A glutamate set in a helix, close to two histidines, marks the site that a 67-residue minibinder faces on a DinB-like domain-containing protein from Propionibacteriales. Around it lie loops bearing aromatic and acidic side chains. Structures are computed, and every verdict on binding is a prediction drawn from a modeled interface, not a measurement.

Target sequence: MQAAWAETVASTPPSLLDAHVEDEWSLVETLRHLVLATDAWLRGGVLGVEQPFHELGLIFTGAGEMGFDMSIFRTDTPGFEEVVAVRAERQAMVTELLATATPELLAEERRNPWGGDDWKPTVGDCVRVILEEEWAHLRYVRRDLALLGEKSVAGS

Starting binder: MSRLAARFSDEELFERYFRYVVDRFGGLDPETEREFRREFRRALKRRSSFTDLFQVAAAFLRRLRRR

Modelled complex:
Amino acid sequence: MQAAWAETVASTPPSLLDAHVEDEWSLVETLRHLVLATDAWLRGGVLGVEQPFHELGLIFTGAGEMGFDMSIFRTDTPGFEEVVAVRAERQAMVTELLATATPELLAEERRNPWGGDDWKPTVGDCVRVILEEEWAHLRYVRRDLALLGEKSVAGS
Amino acid sequence: MSRLAARFSDEELFERYFRYVVDRFGGLDPETEREFRREFRRALKRRSSFTDLFQVAAAFLRRLRRR
Repeated sequence: MQAAWAETVASTPPSLLDAHVEDEWSLVETLRHLVLATDAWLRGGVLGVEQPFHELGLIFTGAGEMGFDMSIFRTDTPGFEEVVAVRAERQAMVTELLATATPELLAEERRNPWGGDDWKPTVGDCVRVILEEEWAHLRYVRRDLALLGEKSVAGS
Repeated sequence: MSRLAARFSDEELFERYFRYVVDRFGGLDPETEREFRREFRRALKRRSSFTDLFQVAAAFLRRLRRR
């Protein structure tokens, strides 16, 4: 997981870091979303932090209309290096959790990071979502970067 | 990478994540499930985020209970 992401980031030309295919997130925006996802499920879910979100996180635009406090997040375009630094901290926390988690810990219930009592995730549920977000967004980014690279070659 | 995301089309991946989320809330009757799917697609206009499905589900069920 981390090695595949590191390879993708390292191979991305600086000119493509903020590039978009249609209305999809750029590479940097995707990294900001992964910061948000890890904050929600690790910090909010597993660790129980009441306000878990770093300001560099990215959530979908319509979240404010659904009652989420959008003032938490920055509205500018953060620099690549600052996003990577915050993400690296979150990745280290996930790695430590995976290295130390027991079957008993993974079965423990936590509060829903989005509020309410309709469902109480287990620690295992939280980890599952973190990992699935990592793989799904890697797939999206690699496809988009390939498309952007094809356009660059075709244009030259 | 031989992960679920790598094996599925975008729509197939959405359906697997959607099912996982619905099952975590104990399942929904077909009419409520269709309403939730419609609400989610209206809220998101880009490729699916698994995290966003849970967020929308929590907000949706809160509204449903107030009826």

Each round mutates the incumbent, the best binder so far, and is judged against it. Mutated residues always belong to the binder, and the partners they touch to the target.

The first round is Tyr20Phe/Ser49Thr. Tyr20 hydrogen-bonds to Asp125 and rests on Arg128, while Ser49, in a loop, hydrogen-bonds to His33 and the central Glu133. The variant's predicted affinity comes out far behind the incumbent's. Phe20 keeps Arg128 but has no hydroxyl for Asp125, and Thr49 keeps Glu133 but trades the His33 bond for contact with His137. Either polar loss could contribute.

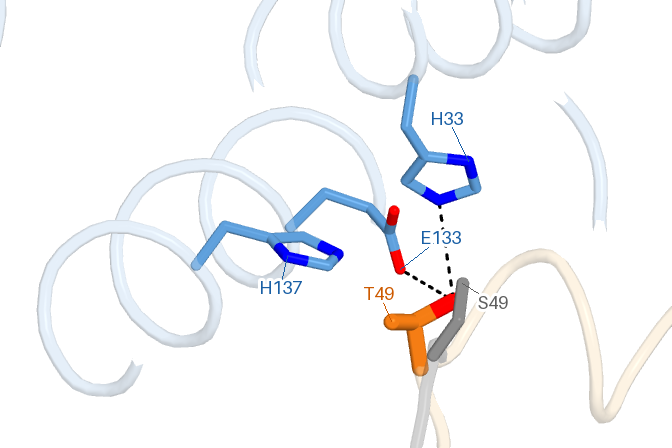
Ser49Thr beside the target's His33, Glu133 and His137, with the old side chain gray, the new one orange and target residues blue. Dashes in these pictures mark polar contacts in a single prediction; the discussion ignores those that don't recur across predictions.

Phe50Leu/Val56Ser alters the binder's fourth helix, where Phe50 lies against Val129, Glu132 and Glu133, and Val56 against Phe60 and Met66. The variant is predicted to associate far less readily, and no reliable complex emerges. Both mutations reduce nonpolar surface, a plausible cause that cannot be assigned to either alone.

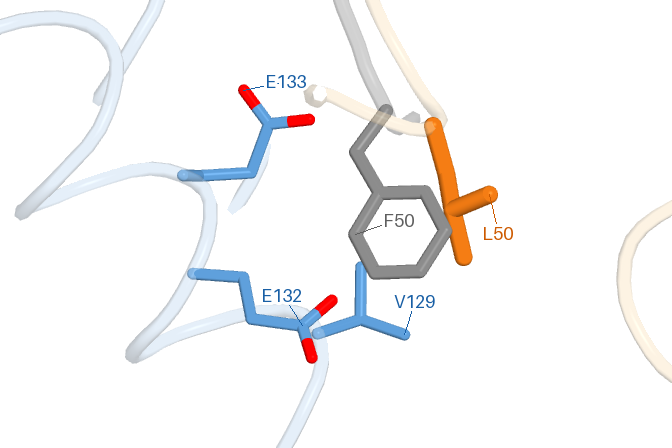
Phe50Leu with the target's Val129, Glu132 and Glu133.

Met1Leu changes the binder's first residue, which leans on Trp135. It renders the binder far less potent in the prediction, with no dependable placement on the target. The contacts do not explain so large an effect from so mild a change.

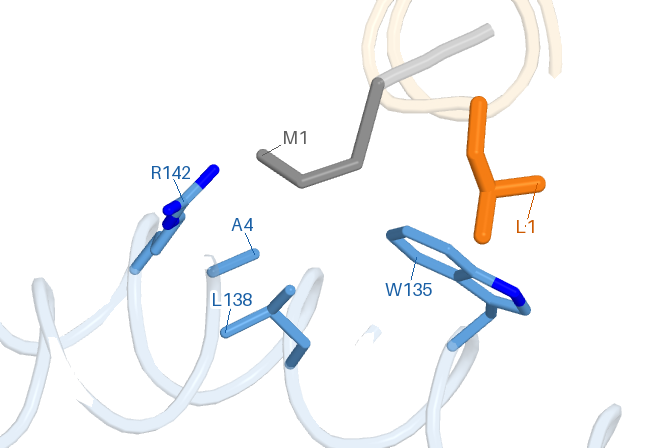
Met1Leu, laid onto the earlier design's pose, near the target's Trp135, Leu138 and Arg142.

In Arg46Leu/Ala58Val, the old loop arginine lies on Trp25 and the helical alanine grazes Trp114 and Gly115. Adding the pair should make binding much weaker, and the complex becomes uncertain. Removing a positive charge near an acidic target loop may hurt, as may a β-branched residue in a helix.

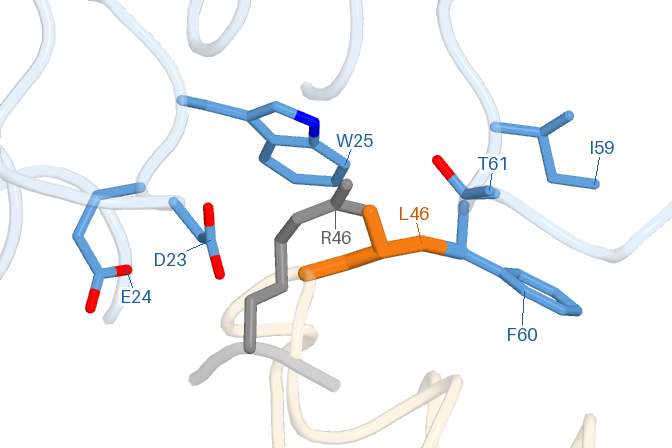
Arg46Leu near the target's Asp23, Glu24, Trp25 and Phe60.

Asp10Gln replaces a second-helix residue that forms salt bridges with Arg139 and Arg143. Predicted binding falls steeply, and no trustworthy arrangement is found. A neutral amide cannot balance the arginines' charge, so this ionic pairing probably helps anchor the binder.

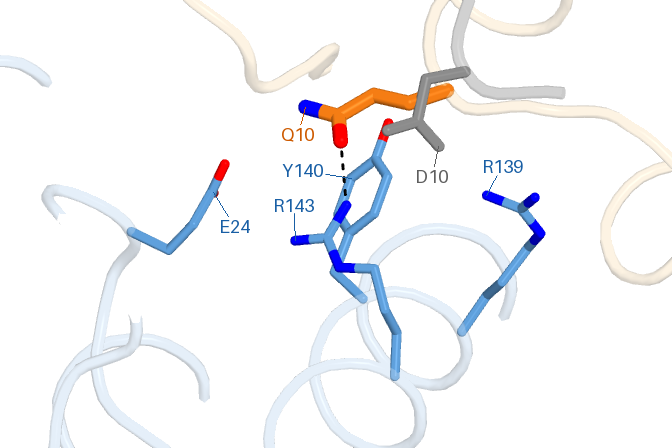
Asp10Gln with the target's Arg139, Tyr140 and Arg143.

Val56Tyr tests, on its own, the valine that sits against Phe60 and Met66. The computed affinity trails the incumbent's by a wide margin. Tyr56 still touches Met66 but loses Phe60, suggesting that the space suits a compact side chain better than a large ring.

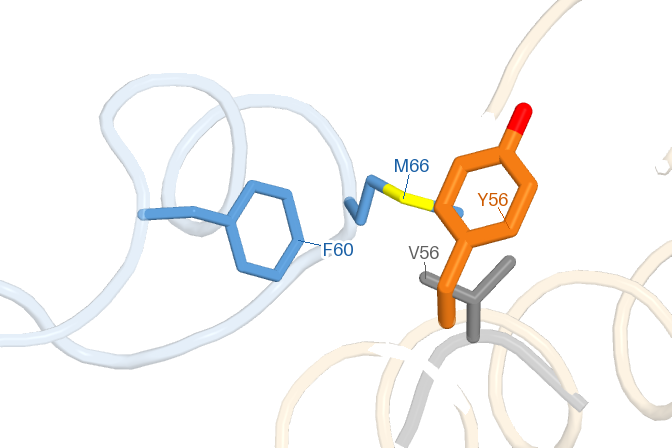
Val56Tyr with the target's Phe60 and Met66.

Ala5Arg/Arg62Phe follows. Ala5 nestles against Trp135 and Ala136, its backbone bonded to Arg139, while Arg62 only brushes Trp114 and Gly115. The variant is expected to associate much less readily, and its position is unresolved. An arginine near the target's Arg139 might be repelled, but the second mutation could account for the result too.

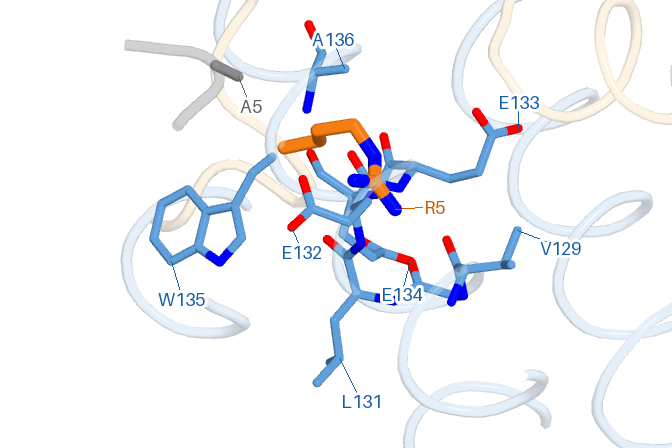
Ala5Arg, laid onto the earlier design's pose, near the target's Glu132, Trp135 and Ala136.

Arg62Leu changes only that arginine at the edge of Trp114 and Gly115. It leaves the binder far less potent by prediction, again without a credible complex. Such slight contacts do not explain the loss, though both nonpolar replacements at this position have now appeared in much poorer designs.

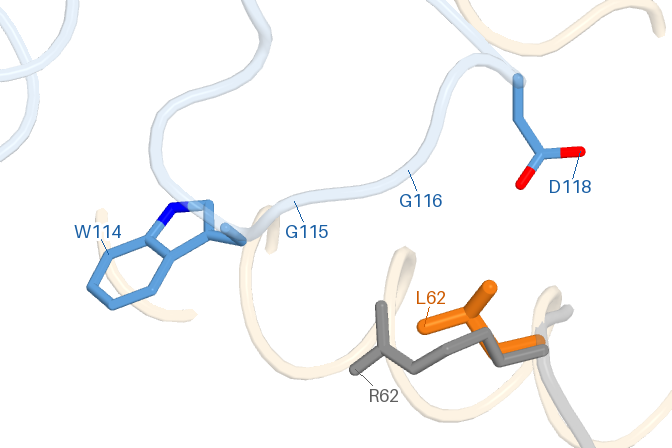
Arg62Leu, laid onto the earlier design's pose, near the target's Trp114, Gly115 and Asp118.

Leu44Arg/Gln55Ala replaces a loop leucine that touches Phe60 and a helical glutamine that touches Phe60 and Trp114. Together they should make binding tighter, and the variant becomes the incumbent. Arg44 forms a salt bridge with Glu24 and lies on Trp25, while the binder's Arg46 leaves Trp25 to pair with Glu22. Ala55 fits against Phe68 and Trp114. Better charge matching and a closer fit among the rings are both plausible, and the credit cannot be divided.

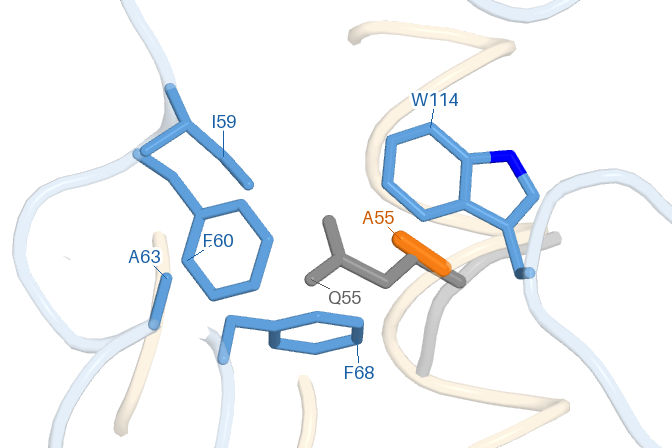
Gln55Ala among the target's Phe60, Phe68 and Trp114.

Tyr20Glu revisits a tyrosine that, in the new incumbent, simply rests on Arg128. Predicted binding stays about level, so the mutation is not kept. Glu20 gains a salt bridge to Arg128, but the binder's Arg24 now lies close to that same positive charge, perhaps offsetting the benefit.

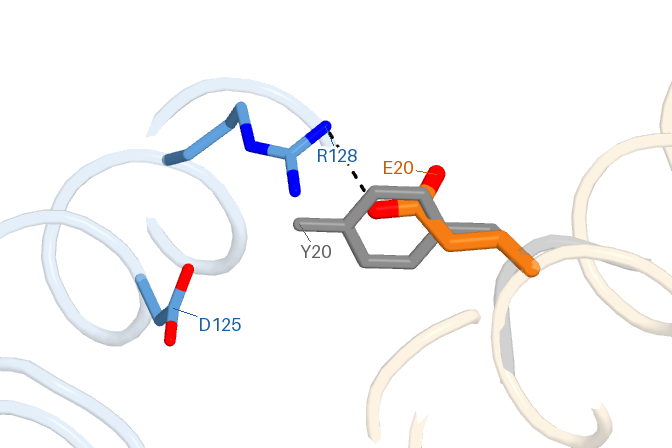
Tyr20Glu with the target's Asp125 and Arg128.

In Leu13Ile/Leu61Asn, the old leucines touch Tyr140 and Asp118, respectively. The modeled affinity comes out behind the incumbent's. Ile13 shifts to Arg139 and Asn61 hydrogen-bonds to Asp118, while the binder's Ala5 loses its hold on Trp135 and Arg139. The new bond apparently fails to repay those losses, and both replacements also favor helix less than leucine does.

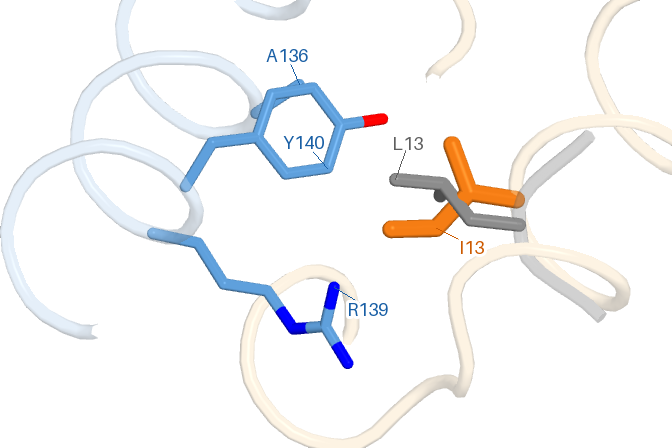
Leu13Ile near the target's Ala136, Arg139 and Tyr140.

Phe50Trp/Ala55Leu enlarges the phenylalanine lying on Val129, Glu132 and Glu133 and the alanine beside Phe68 and Trp114. This variant is predicted to associate less readily. Trp50 keeps its backbone bond to Glu133, but its packing moves from that residue toward Arg128. Leu55 exchanges Phe68 for Phe60 and Ala63, and the binder's Ala59 also loses Phe68. The added bulk may unseat the helix.

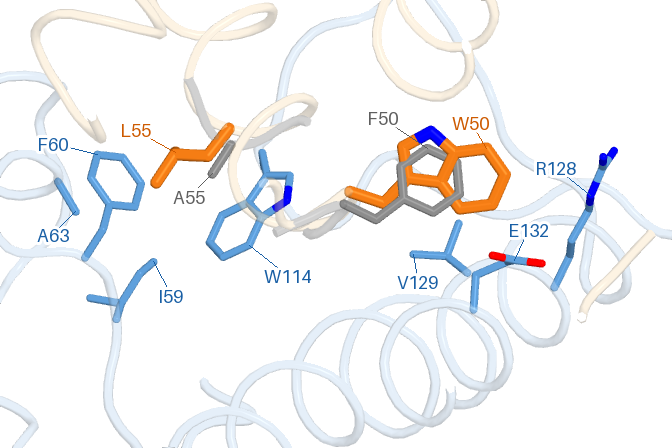
Phe50Trp/Ala55Leu with the target's Phe60, Trp114, Arg128, Val129 and Glu132.

Ser2Asp changes a serine that hydrogen-bonds to Glu132 and, through the backbone, to Trp135. It renders the binder neither clearly more nor less potent in the model, and is set aside. Asp2 makes only glancing contact with Glu132, so the serine's bonds probably contribute little.

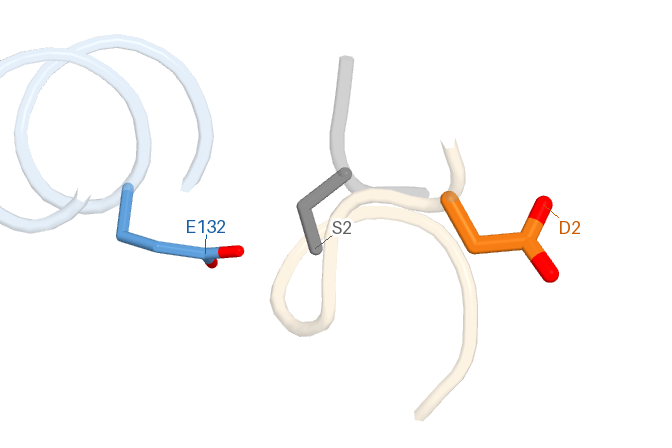
Ser2Asp beside the target's Glu132.

Val56Ala trims the side chain facing Phe60 and Met66. It should make binding little different, and the incumbent stands. Ala56 retains both partners, and the binder's Lys45 picks up contacts with Asp23 and Glu24. Given the earlier tyrosine and serine variants, a small nonpolar residue seems sufficient here.

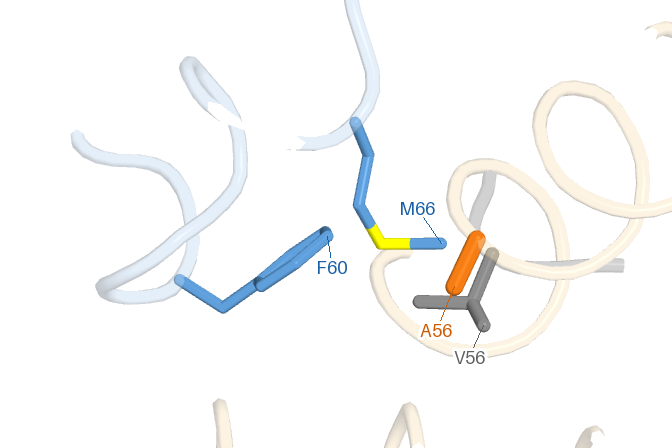
Val56Ala with the target's Phe60 and Met66.

Arg46His/Ser49Leu alters the loop where Arg46 pairs with Glu22 and Ser49 hydrogen-bonds to His33 and Glu133. Predicted binding goes down. His46 lies on Trp25 and bonds to Thr61 and the backbone of Asp23, while Leu49 scarcely reaches Glu133 and Tyr140. The rearranged loop makes other new contacts, but they seem not to replace the lost salt bridge and serine bonds.

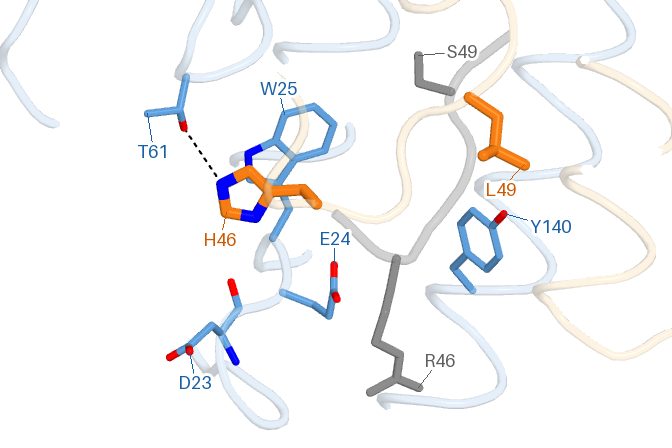
Arg46His/Ser49Leu, with the old binder laid onto the new pose, near the target's Asp23, Trp25, Thr61 and Tyr140.

Phe25Asn replaces a second-helix ring that lies against Asp118 and Trp119. The expected affinity falls far behind, and the binder has no well-defined position. A small polar amide probably cannot supply the broad nonpolar face that the tryptophan needs.

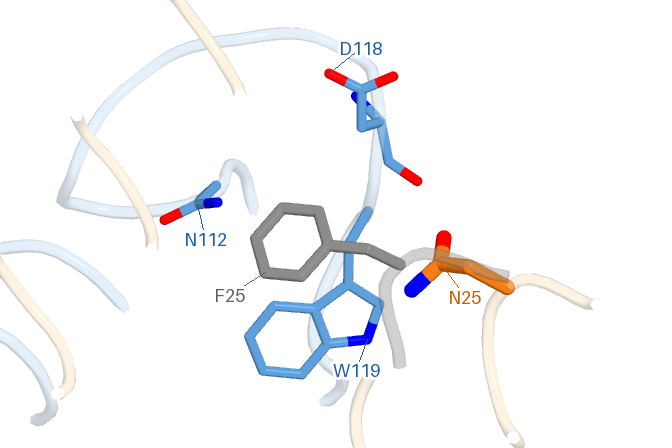
Phe25Asn, laid onto the earlier design's pose, near the target's Asn112, Asp118 and Trp119.

Ala43Val changes a third-helix alanine that touches Phe60. The variant is predicted to associate more readily and becomes the incumbent. Val43 keeps the same partner, presumably covering more of its ring. Nearby, the binder's Arg46 gains a salt bridge to Glu24 and its Ser48 a hydrogen bond to Tyr140, although its Ser49 releases Glu133. Part of the gain may therefore come from resettling the loop.

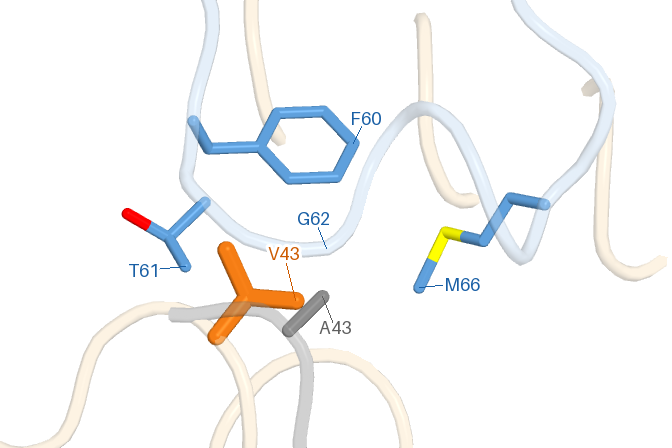
Ala43Val near the target's Phe60, Thr61, Gly62 and Met66.

In Ala5Leu/Ala58His, Ala5 starts with a backbone bond to Arg139 and Ala58 against Trp114. The pair leaves predicted potency about unchanged and is not adopted. His58 touches Trp114 and Gly115 and bonds to the backbone of both, but Leu5 only skims Arg139, and the binder's Arg62 loses its own bond to Trp114. Gains and losses may cancel.

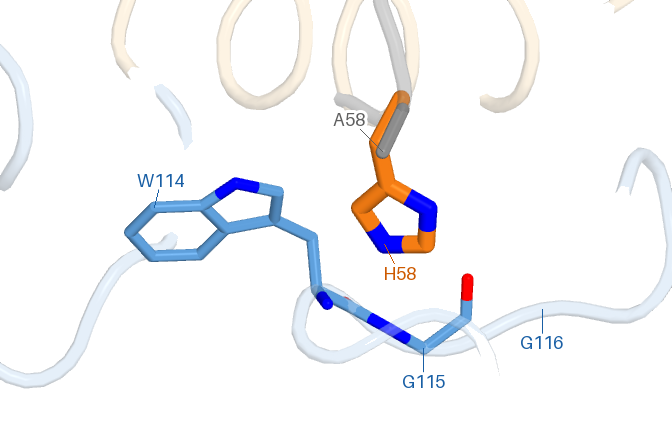
Ala58His with the target's Trp114, Gly115 and Gly116.

Tyr17Arg/Ala58His combines the same change beside Trp114 with replacement of a tyrosine that hydrogen-bonds to Glu132 and lies on it and Ala136. Adding these should make binding much the same, and the incumbent stays. Arg17 bonds to Tyr140 instead, while His58 repeats its backbone bonds and also reaches Phe68. Histidine appears tolerated, but it is never tested alone, so any benefit is unproven.

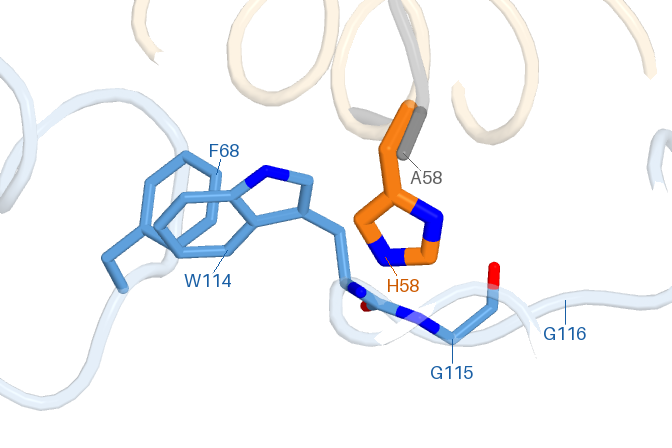
Ala58His with the target's Phe68, Trp114, Gly115 and Gly116.

The best design overall carries Ala43Val/Leu44Arg/Gln55Ala. It is predicted to bind far better than the starting binder, and its interface is modeled with confidence.

Final binder: MSRLAARFSDEELFERYFRYVVDRFGGLDPETEREFRREFRRVRKRRSSFTDLFAVAAAFLRRLRRR

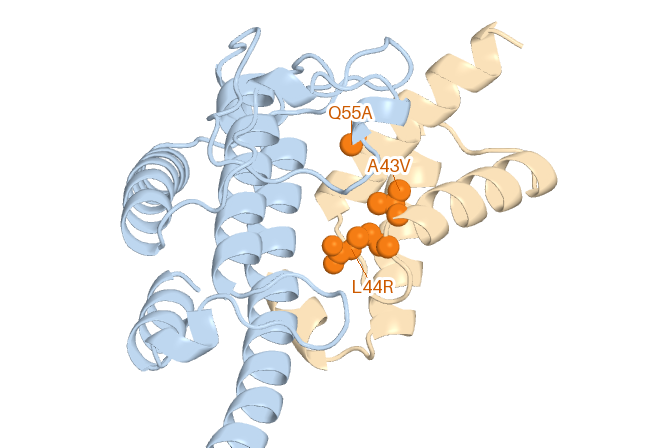
The final complex, with the target pale blue, the binder pale orange and the side chains that differ from the start as orange spheres.

The predictions favor a binder whose fourth helix fits closely among the target's nonpolar side chains. The binder's Phe50 and Phe54 cover Val129, and Phe54 also meets Trp41 and Trp119. Small residues at binder positions 55, 56 and 59 accommodate the target's Phe60, Met66, Phe68 and Trp114. Valine is preferred to alanine at binder position 43, against Phe60, and the aromatic Phe25 is worth keeping against Trp119.

Around this core, the predictions favor matched charges and small hydrogen-bonding groups. The binder's Asp10 faces Arg139 and Arg143, and its arginines at 44 and 46 face the target's acidic loop from Glu22 to Glu24. Its Ser49 and Thr51 serve the target's His33 and Glu133, respectively, although the evidence for Ser49 comes from paired mutations and Thr51 is untested.

The changes to avoid in the binder are neutralizing Asp10, making position 25 small and polar, placing a large ring at 56, and putting leucine in place of Met1 or Arg62, two sensitivities the contacts leave unexplained. Paired mutations also caution against resizing Phe50, enlarging Ala55 or removing the charge at 46. An extra hydrogen bond or salt bridge is no assurance of tighter predicted binding when it comes at the expense of neighboring contacts.